A tyrosine on one helix of the target, a nuclear transport factor 2 family protein from Bacteroidota, offers a binder both an aromatic ring and a hydrogen-bonding hydroxyl. Here it meets a 76-residue minibinder. All structures and outcomes below come from computation, so they are informed guesses rather than measurements.

Target: MTKTEIAKAFSNGEFELTFQYLADNVLWTVVGENYFDCKKAVMNNCEQVSSYFKSVTTNFKMTNMIADNNLVAVCGTAEFIRDDKKANFVSACDVYEFNGNNKLQTITSYCIQEKNRISE

Starting binder: MAGMYFTVVIMEAENASLEEKFEFFEYNLRRIEEVIERLRDPGLSGDDRSADEQQLRMLLRMAEKMAEIIEEALRQ

A model of the two together, with the target as the first chain:
């Protein structure tokens, strides 16, 4: 897989496609919330995220992707619905840094709750 | 979007009924107990132990946020 294919798959929750491309010492930072240090910790969180997304209806949309050398930024939105409740919306940007062996070395996620979608 | 899990769970807890807020919190406490039980095993590998320690840190932060949400709801 290319750098952009790996980044897109990870951002879309297709985590298993990406596990072979994680550096052993990968660091995933969710800015302002948490971090996951080492491949095992990152994979553990990926399973937790996957389990949550199976429990709700989710609609992911990638709005922008920018790639330059070893960096890829993936921006998008997610809509999620539990049962008949009102949809919730999140805007996110994930920034991926690849090392010299074409492995993911850092993942930095910015996640913002959208309480108002007037622009829609 | 992979990083939105904590945010989304907290958004759901904020919008939930008081009884549902209790249920979210109780579920989170059960997960904390399960992780602690694994960490008690002296045979747990270094990588598995590190992953569980990081999971526990996240669950404890989530519990703190859920407790704040419950306290606010009870004031109303």
């Amino acid at each position: 897989m290319t750098k952009t294919e790996i980044a897109k798959a990870f951002s879309n929750g297709e985590f298993e496609l990406t596990f072979q491309y994680l550096a052993d010492n990968v660091l995933w930072t969710v800015v302002g919330e948490n971090y996951f240090d080492c491949k095992k910790a990152v994979m553990n969180n990926c399973e937790q995220v996957s389990s949550y997304f199976k429990s709700v209806t989710t609609n992911f949309k990638m709005t922008n992707m920018i790639a330059d050398n070893n960096l890829v930024a993936v921006c998008g939105t997610a809509e999620f619905i539990r049962d008949d409740k009102k949809a919730n919306f999140v805007s996110a940007c994930d920034v991926y840094e690849f090392n010299g062996n074409n492995k993911l070395q850092t993942i930095t996620s910015y996640c913002i709750q959208e309480k108002n979608r007037i622009s829609e | 979007m992979a990083g939105m899990y904590f945010t989304v769970v907290i958004m759901e807890a904020e919008n939930a009924s008081l009884e549902e807020k209790f249920e979210f919190f109780e579920y989170n406490l059960r997960r904390i107990e399960e992780v602690i039980e694994r960490l008690r095993d002296p045979g747990l590998s270094g990588d598995d132990r590190s992953a569980d320690e990081q999971q526990l840190r996240m669950l404890l932060r989530m519990a703190e946020k859920m407790a704040e949400i419950i306290e606010e709801a009870l004031r109303q």

The binder's first helix lies against that tyrosine, Y52, while its third meets the target around residues 32 to 48. Each candidate makes one substitution in the running best, initially the starting binder.

## Asparagine 15 to aspartate

How does the N15→D variant bind compared with the running best? It is predicted to bind about as well, and is not kept. This first-helix residue loses its hydrogen bond to the target's N88, while the binder's R57 gains one to target Y35. The N88 bond seems dispensable, or is offset.

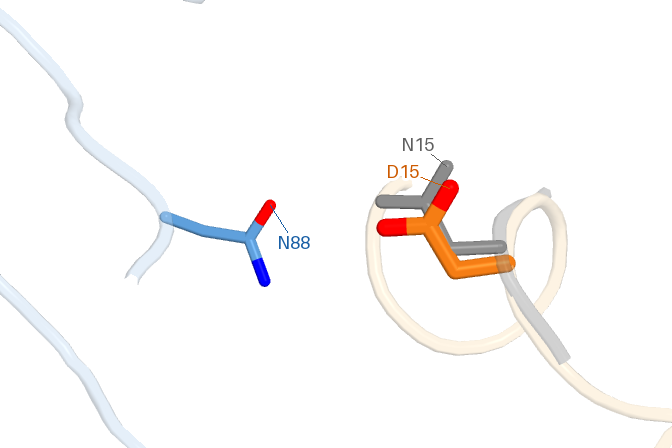
N15→D beside target N88, with the old side chain gray, the new one orange and target residues blue. Only one of the repeated predictions is pictured each time, with dashes for its possible hydrogen bonds; only those that persist from model to model count as bonds in the text.

## Glutamine 55 to tyrosine

Does Q55→Y raise affinity, lower it or neither? The prediction is neither, so it is dropped. On the third helix, tyrosine preserves glutamine's hydrogen bond to target Q48 and adds packing against it. The binder's M58 gains contact with target F36, but its R31 loses a bond to Q48.

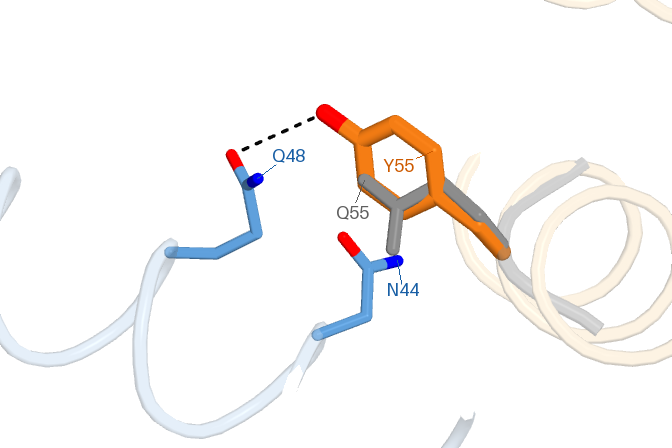
Q55→Y with target N44 and Q48.

## Phenylalanine 6 to leucine

What does F6→L do to recognition of the target? Modelled recognition suffers. The first-helix ring rests against target E33, which the smaller leucine hardly reaches. The binder's M4 also loses target F60, and the N88 bond goes, suggesting that the ring helps seat the helix.

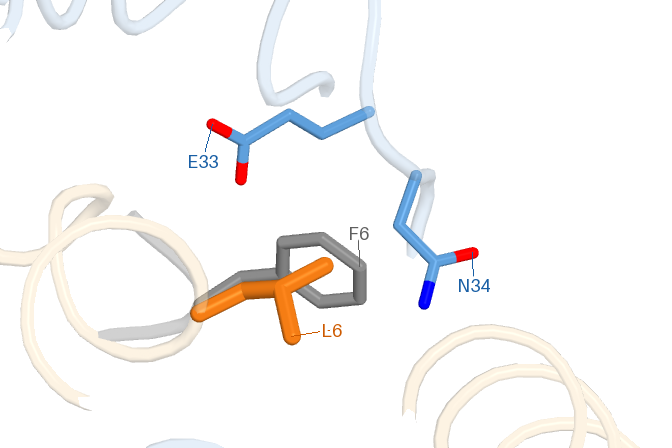
F6→L with target E33 and N34.

## Glutamine 54 to glutamate

How does Q54→E affect the bound state? It is predicted to destabilise it greatly. This third-helix residue still touches target F36 and D37 and bonds to the D37 backbone, but now puts a negative charge beside that aspartate. Repulsion is the likely cause. The binder's M4 and R57 lose contacts too.

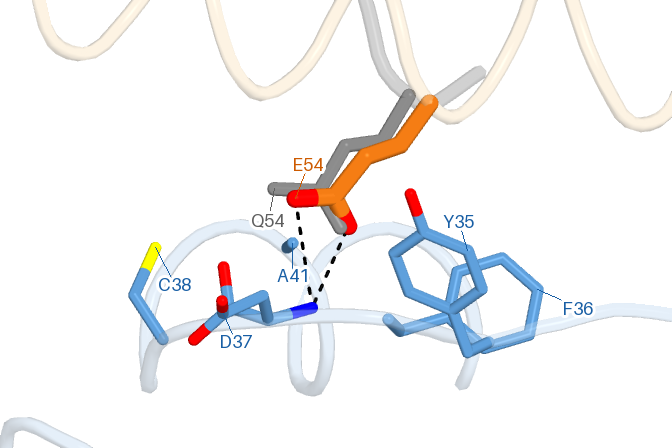
Q54→E with target Y35, F36, D37, C38 and A41.

## Glutamate 20 to glycine

How tightly does the E20→G variant bind? About as tightly as the running best, by prediction, and it is set aside. Glycine removes the second helix's salt bridge to target K85, which apparently contributes little, as is common for ion pairs exposed to water.

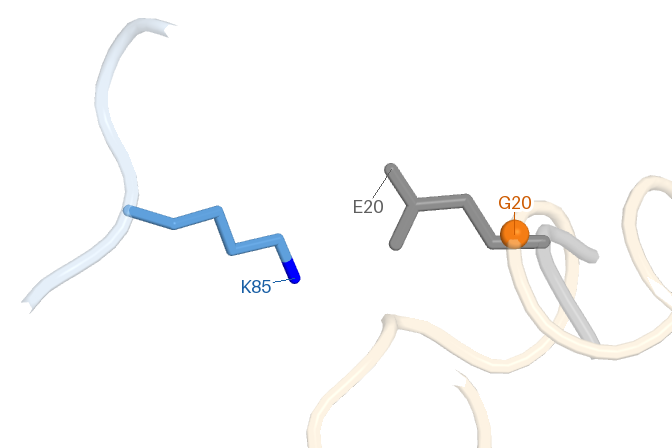
E20→G with target K85.

## Glutamine 55 to glutamate

Which way, if any, does Q55→E move affinity? Predicted affinity rises, and this becomes the running best. The side chain's hydrogen bond shifts from target Q48 to N44, whose amide may suit a charged acceptor. The binder's M58 gains target F36, but it did so with tyrosine too, making the new bond the likelier explanation.

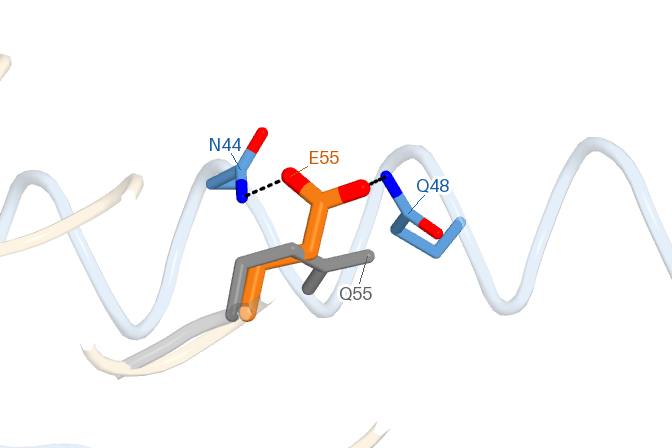
Q55→E with target N44 and Q48.

## Serine 17 to aspartate

Does S17→D alter recognition? Computed recognition looks essentially the same, so serine stays. Neither side chain at this loop position makes lasting contact with the target. Elsewhere, the binder's M1 gains a backbone bond with target S11, and its R61 settles against E33, without evident benefit.

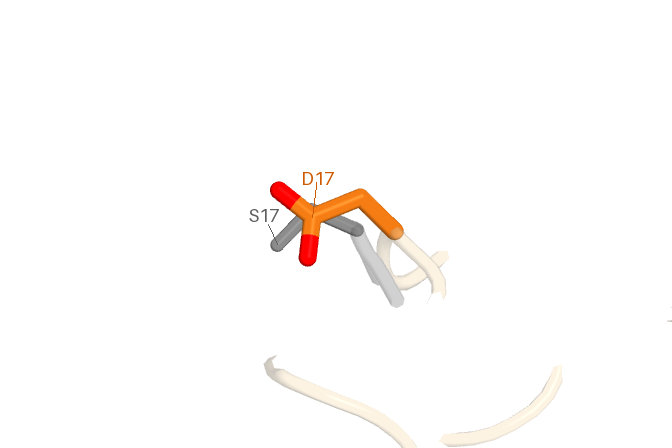
S17→D, with no target residue near enough to draw.

## Serine 50 to lysine

What is the impact of S50→K on the bound state? Its predicted stability is about the same, and the substitution is dropped. Serine on the third helix only grazes target D37, whereas lysine forms a salt bridge with it and lies against C38. The binder's Q54 and M58 lose packing, which may cancel the gain.

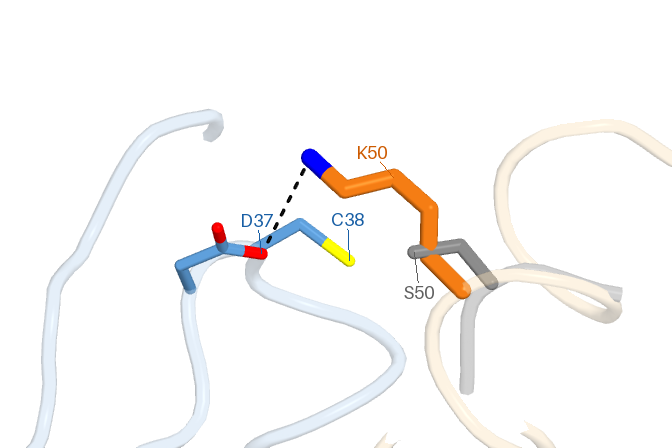
S50→K with target D37 and C38.

## Arginine 61 to histidine

How does the R61→H variant compare in binding? It is expected to match the running best, which stays. Histidine keeps this third-helix position's hydrogen bond to the backbone of target E33 and adds packing there. That bond evidently does not require arginine.

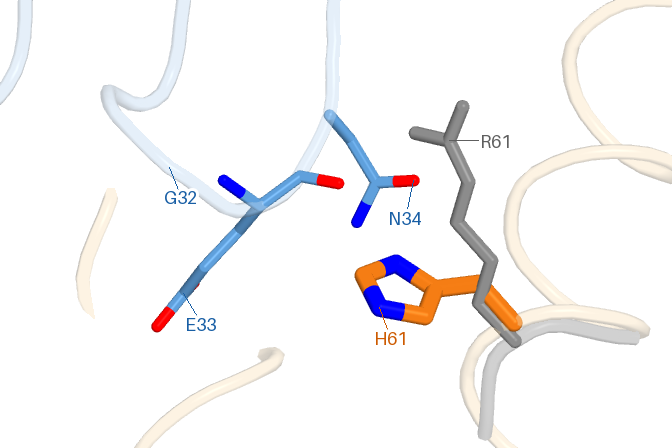
R61→H with target G32, E33 and N34.

## Glutamate 20 to tyrosine

How should the effect of E20→Y on affinity be classed? It is predicted to reduce affinity sharply. The salt bridge to target K85 disappears, but glycine lost that harmlessly. The binder's E55 also loses its bond to target N44. The bulky ring may disturb how the binder sits, though the contacts leave the cause unclear.

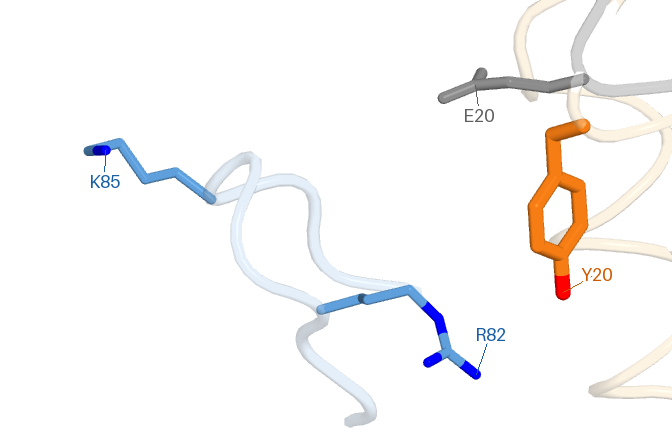
E20→Y with target R82 and K85.

## Alanine 51 to tyrosine

How well is the target recognised after A51→Y? Much less well, in the prediction. Alanine fits against target K40 and A41, and tyrosine reaches C38 as well. However, the binder's D48 loses its salt bridge to K40, E55 its bond to N44, and M58 its contact with F36. The ring probably wedges the third helix away.

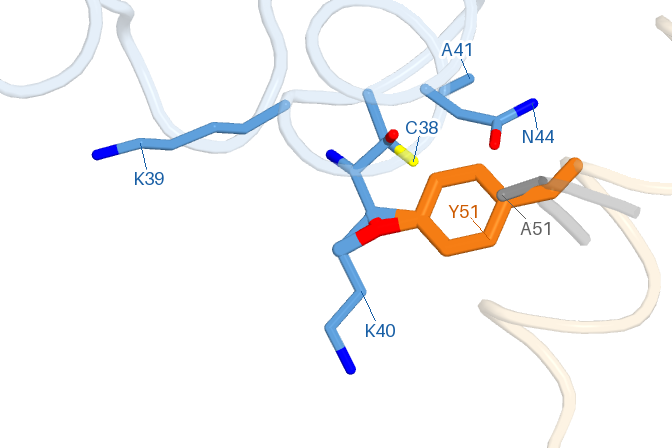
A51→Y with target C38, K39, K40, A41 and N44.

## Methionine 11 to glycine

What happens to the bound state with M11→G? The modelled complex is destabilised. Methionine reaches from the first helix to target N88, V90 and Q113, while glycine scarcely contacts that surface. Binder neighbours pick up contacts, but the links from N15 and E20 are lost. Missing packing and glycine's poor helix propensity could both contribute.

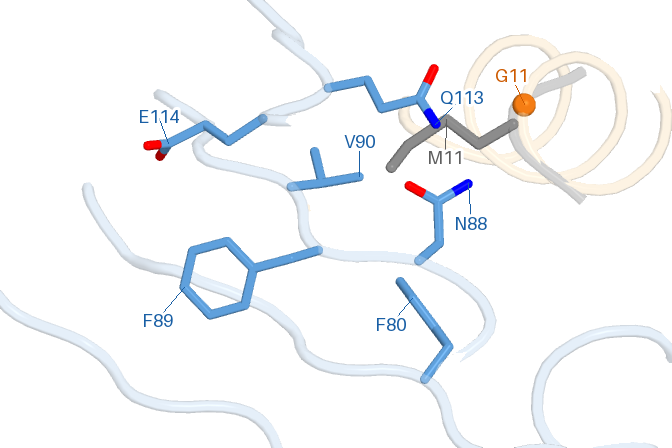
M11→G with target F80, N88, V90 and Q113 among the residues drawn.

## Valine 8 to alanine

How does the V8→A variant bind relative to the running best? It is predicted to bind more tightly, and takes over as the running best alongside Q55→E. Both side chains touch target Y52 and F80, so the contacts do not explain the gain. Alanine favours helices and may fit more easily between those rings.

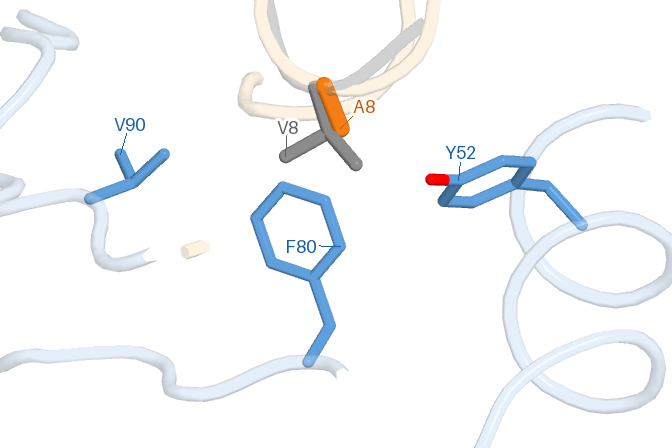
V8→A with target Y52, F80 and V90.

## Tyrosine 5 to isoleucine

Is Y5→I good, bad or neutral for affinity? Computed affinity falls steeply. Isoleucine still meets target V49 and Y52, but the binder's M4 trades target F53 for C111, A8 loses F80, and N15 loses N88. Replacing a flat ring with a branched side chain seems to unsettle the first helix.

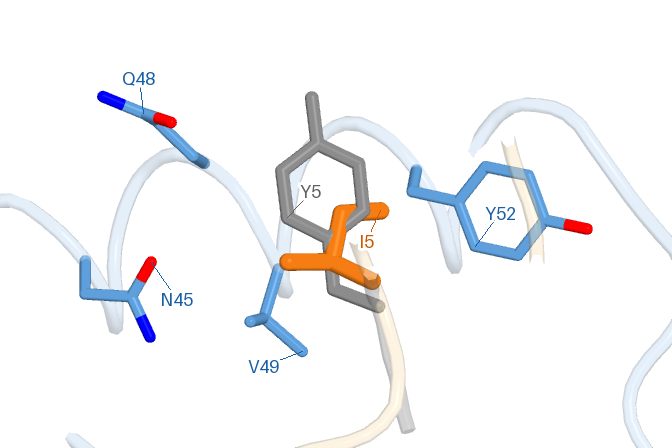
Y5→I with target N45, Q48, V49 and Y52.

## Serine 17 to aspartate, with alanine at 8

Does S17→D change recognition in this background? Predicted recognition is much the same, and serine again stays. The loop residue remains clear of the target. New contacts from the binder's E12 to target F80, and from E14 to Q113, bring no apparent advantage.

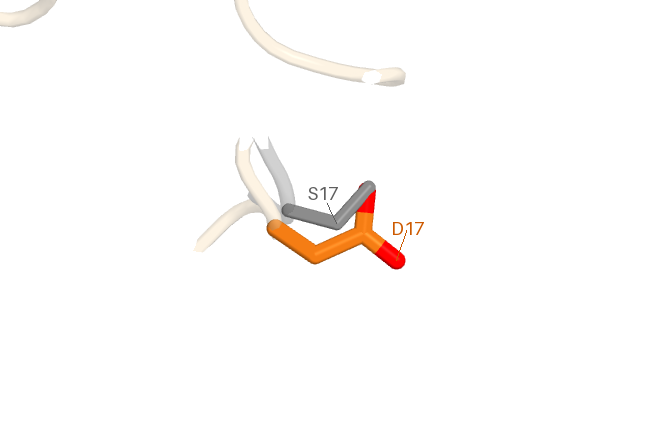
S17→D, with no target residue within drawing range.

## Methionine 11 to tryptophan

How does the bound state respond to M11→W? It is predicted to be far less stable. Tryptophan retains target N88 and Q113 and reaches K86 and A87, but gives up F80. The binder's N15 and E20 again lose their partners. Since glycine also fared poorly, this spot seems to suit a flexible side chain of intermediate size.

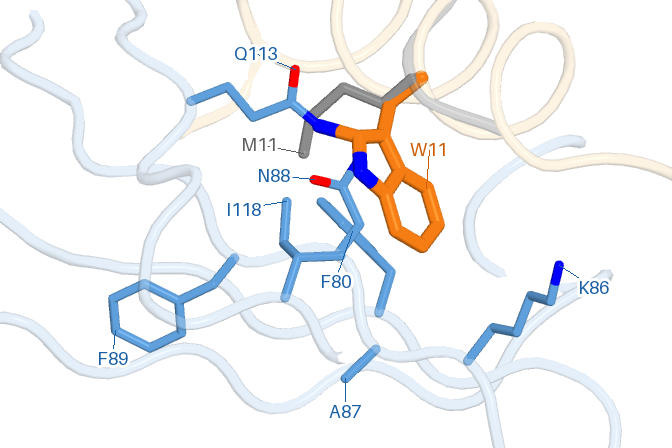
M11→W with target F80, K86, A87, N88 and Q113 among the residues drawn.

## Serine 50 to lysine, with alanine at 8

How does the S50→K variant bind now? Its predicted binding matches the running best, so it is not adopted. Lysine again pairs with target D37 and touches C38. The binder's Q54 swaps packing for a hydrogen bond to D37, while R57 and M58 lose contacts, suggesting another even trade.

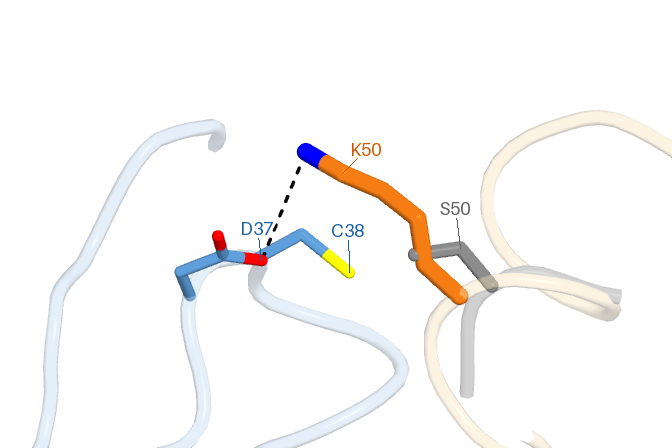
S50→K with target D37 and C38.

## Glutamate 12 to aspartate

What does E12→D do to affinity? It lowers predicted affinity. The shorter first-helix side chain keeps the hydrogen bond to target Y52 and the salt bridge to R82, but no longer lies against Y52. Glutamate's extra methylene probably supplies useful packing and reach.

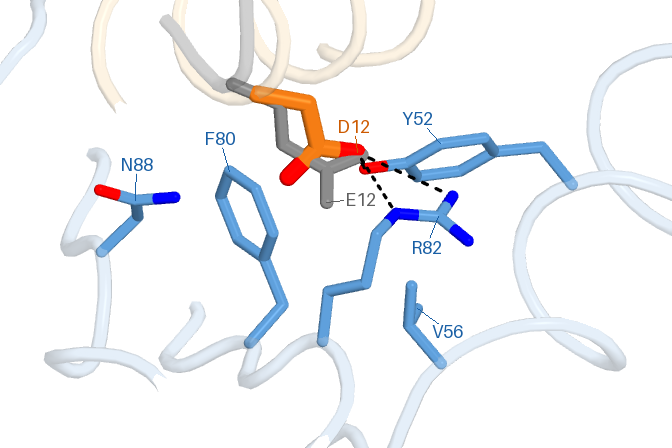
E12→D with target Y52, V56, F80, R82 and N88.

## What this target wants

The best design overall carries Q55→E and V8→A, and is predicted to bind better than the start, with a confidently modelled interface.

Final binder: MAGMYFTAVIMEAENASLEEKFEFFEYNLRRIEEVIERLRDPGLSGDDRSADEQELRMLLRMAEKMAEIIEEALRQ

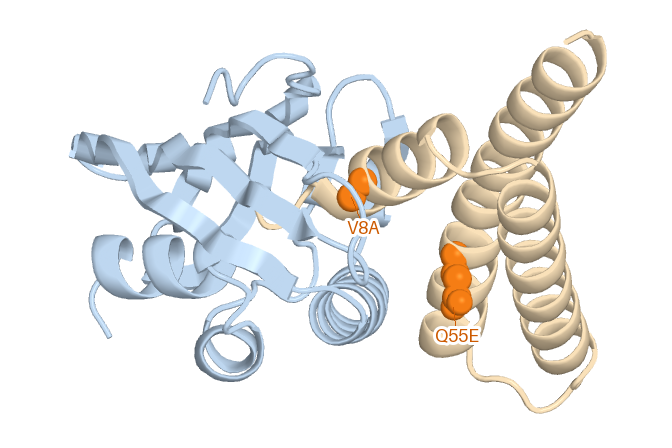
The final complex, with the target pale blue, the binder pale orange and the changed side chains as orange spheres.

On the binder's first helix, the predictions favor aromatic rings at 5 and 6, a small alanine at 8 against target Y52 and F80, methionine at 11, and glutamate at 12 to span target Y52 and R82. The binder's M1, A2 and M4 sit among largely hydrophobic target residues, though they were never varied.

On the third helix, they favor a small residue at 51, neutral glutamine at 54, and glutamate at 55 facing target N44. Positions 15, 17, 50 and 61 tolerate the alternatives tried, and neither adding a salt bridge at 50 nor removing one with glycine at 20 matters much. The predictions argue against negative charge beside target D37, glycine at binder position 11, and bulky rings at 11, 20 or 51.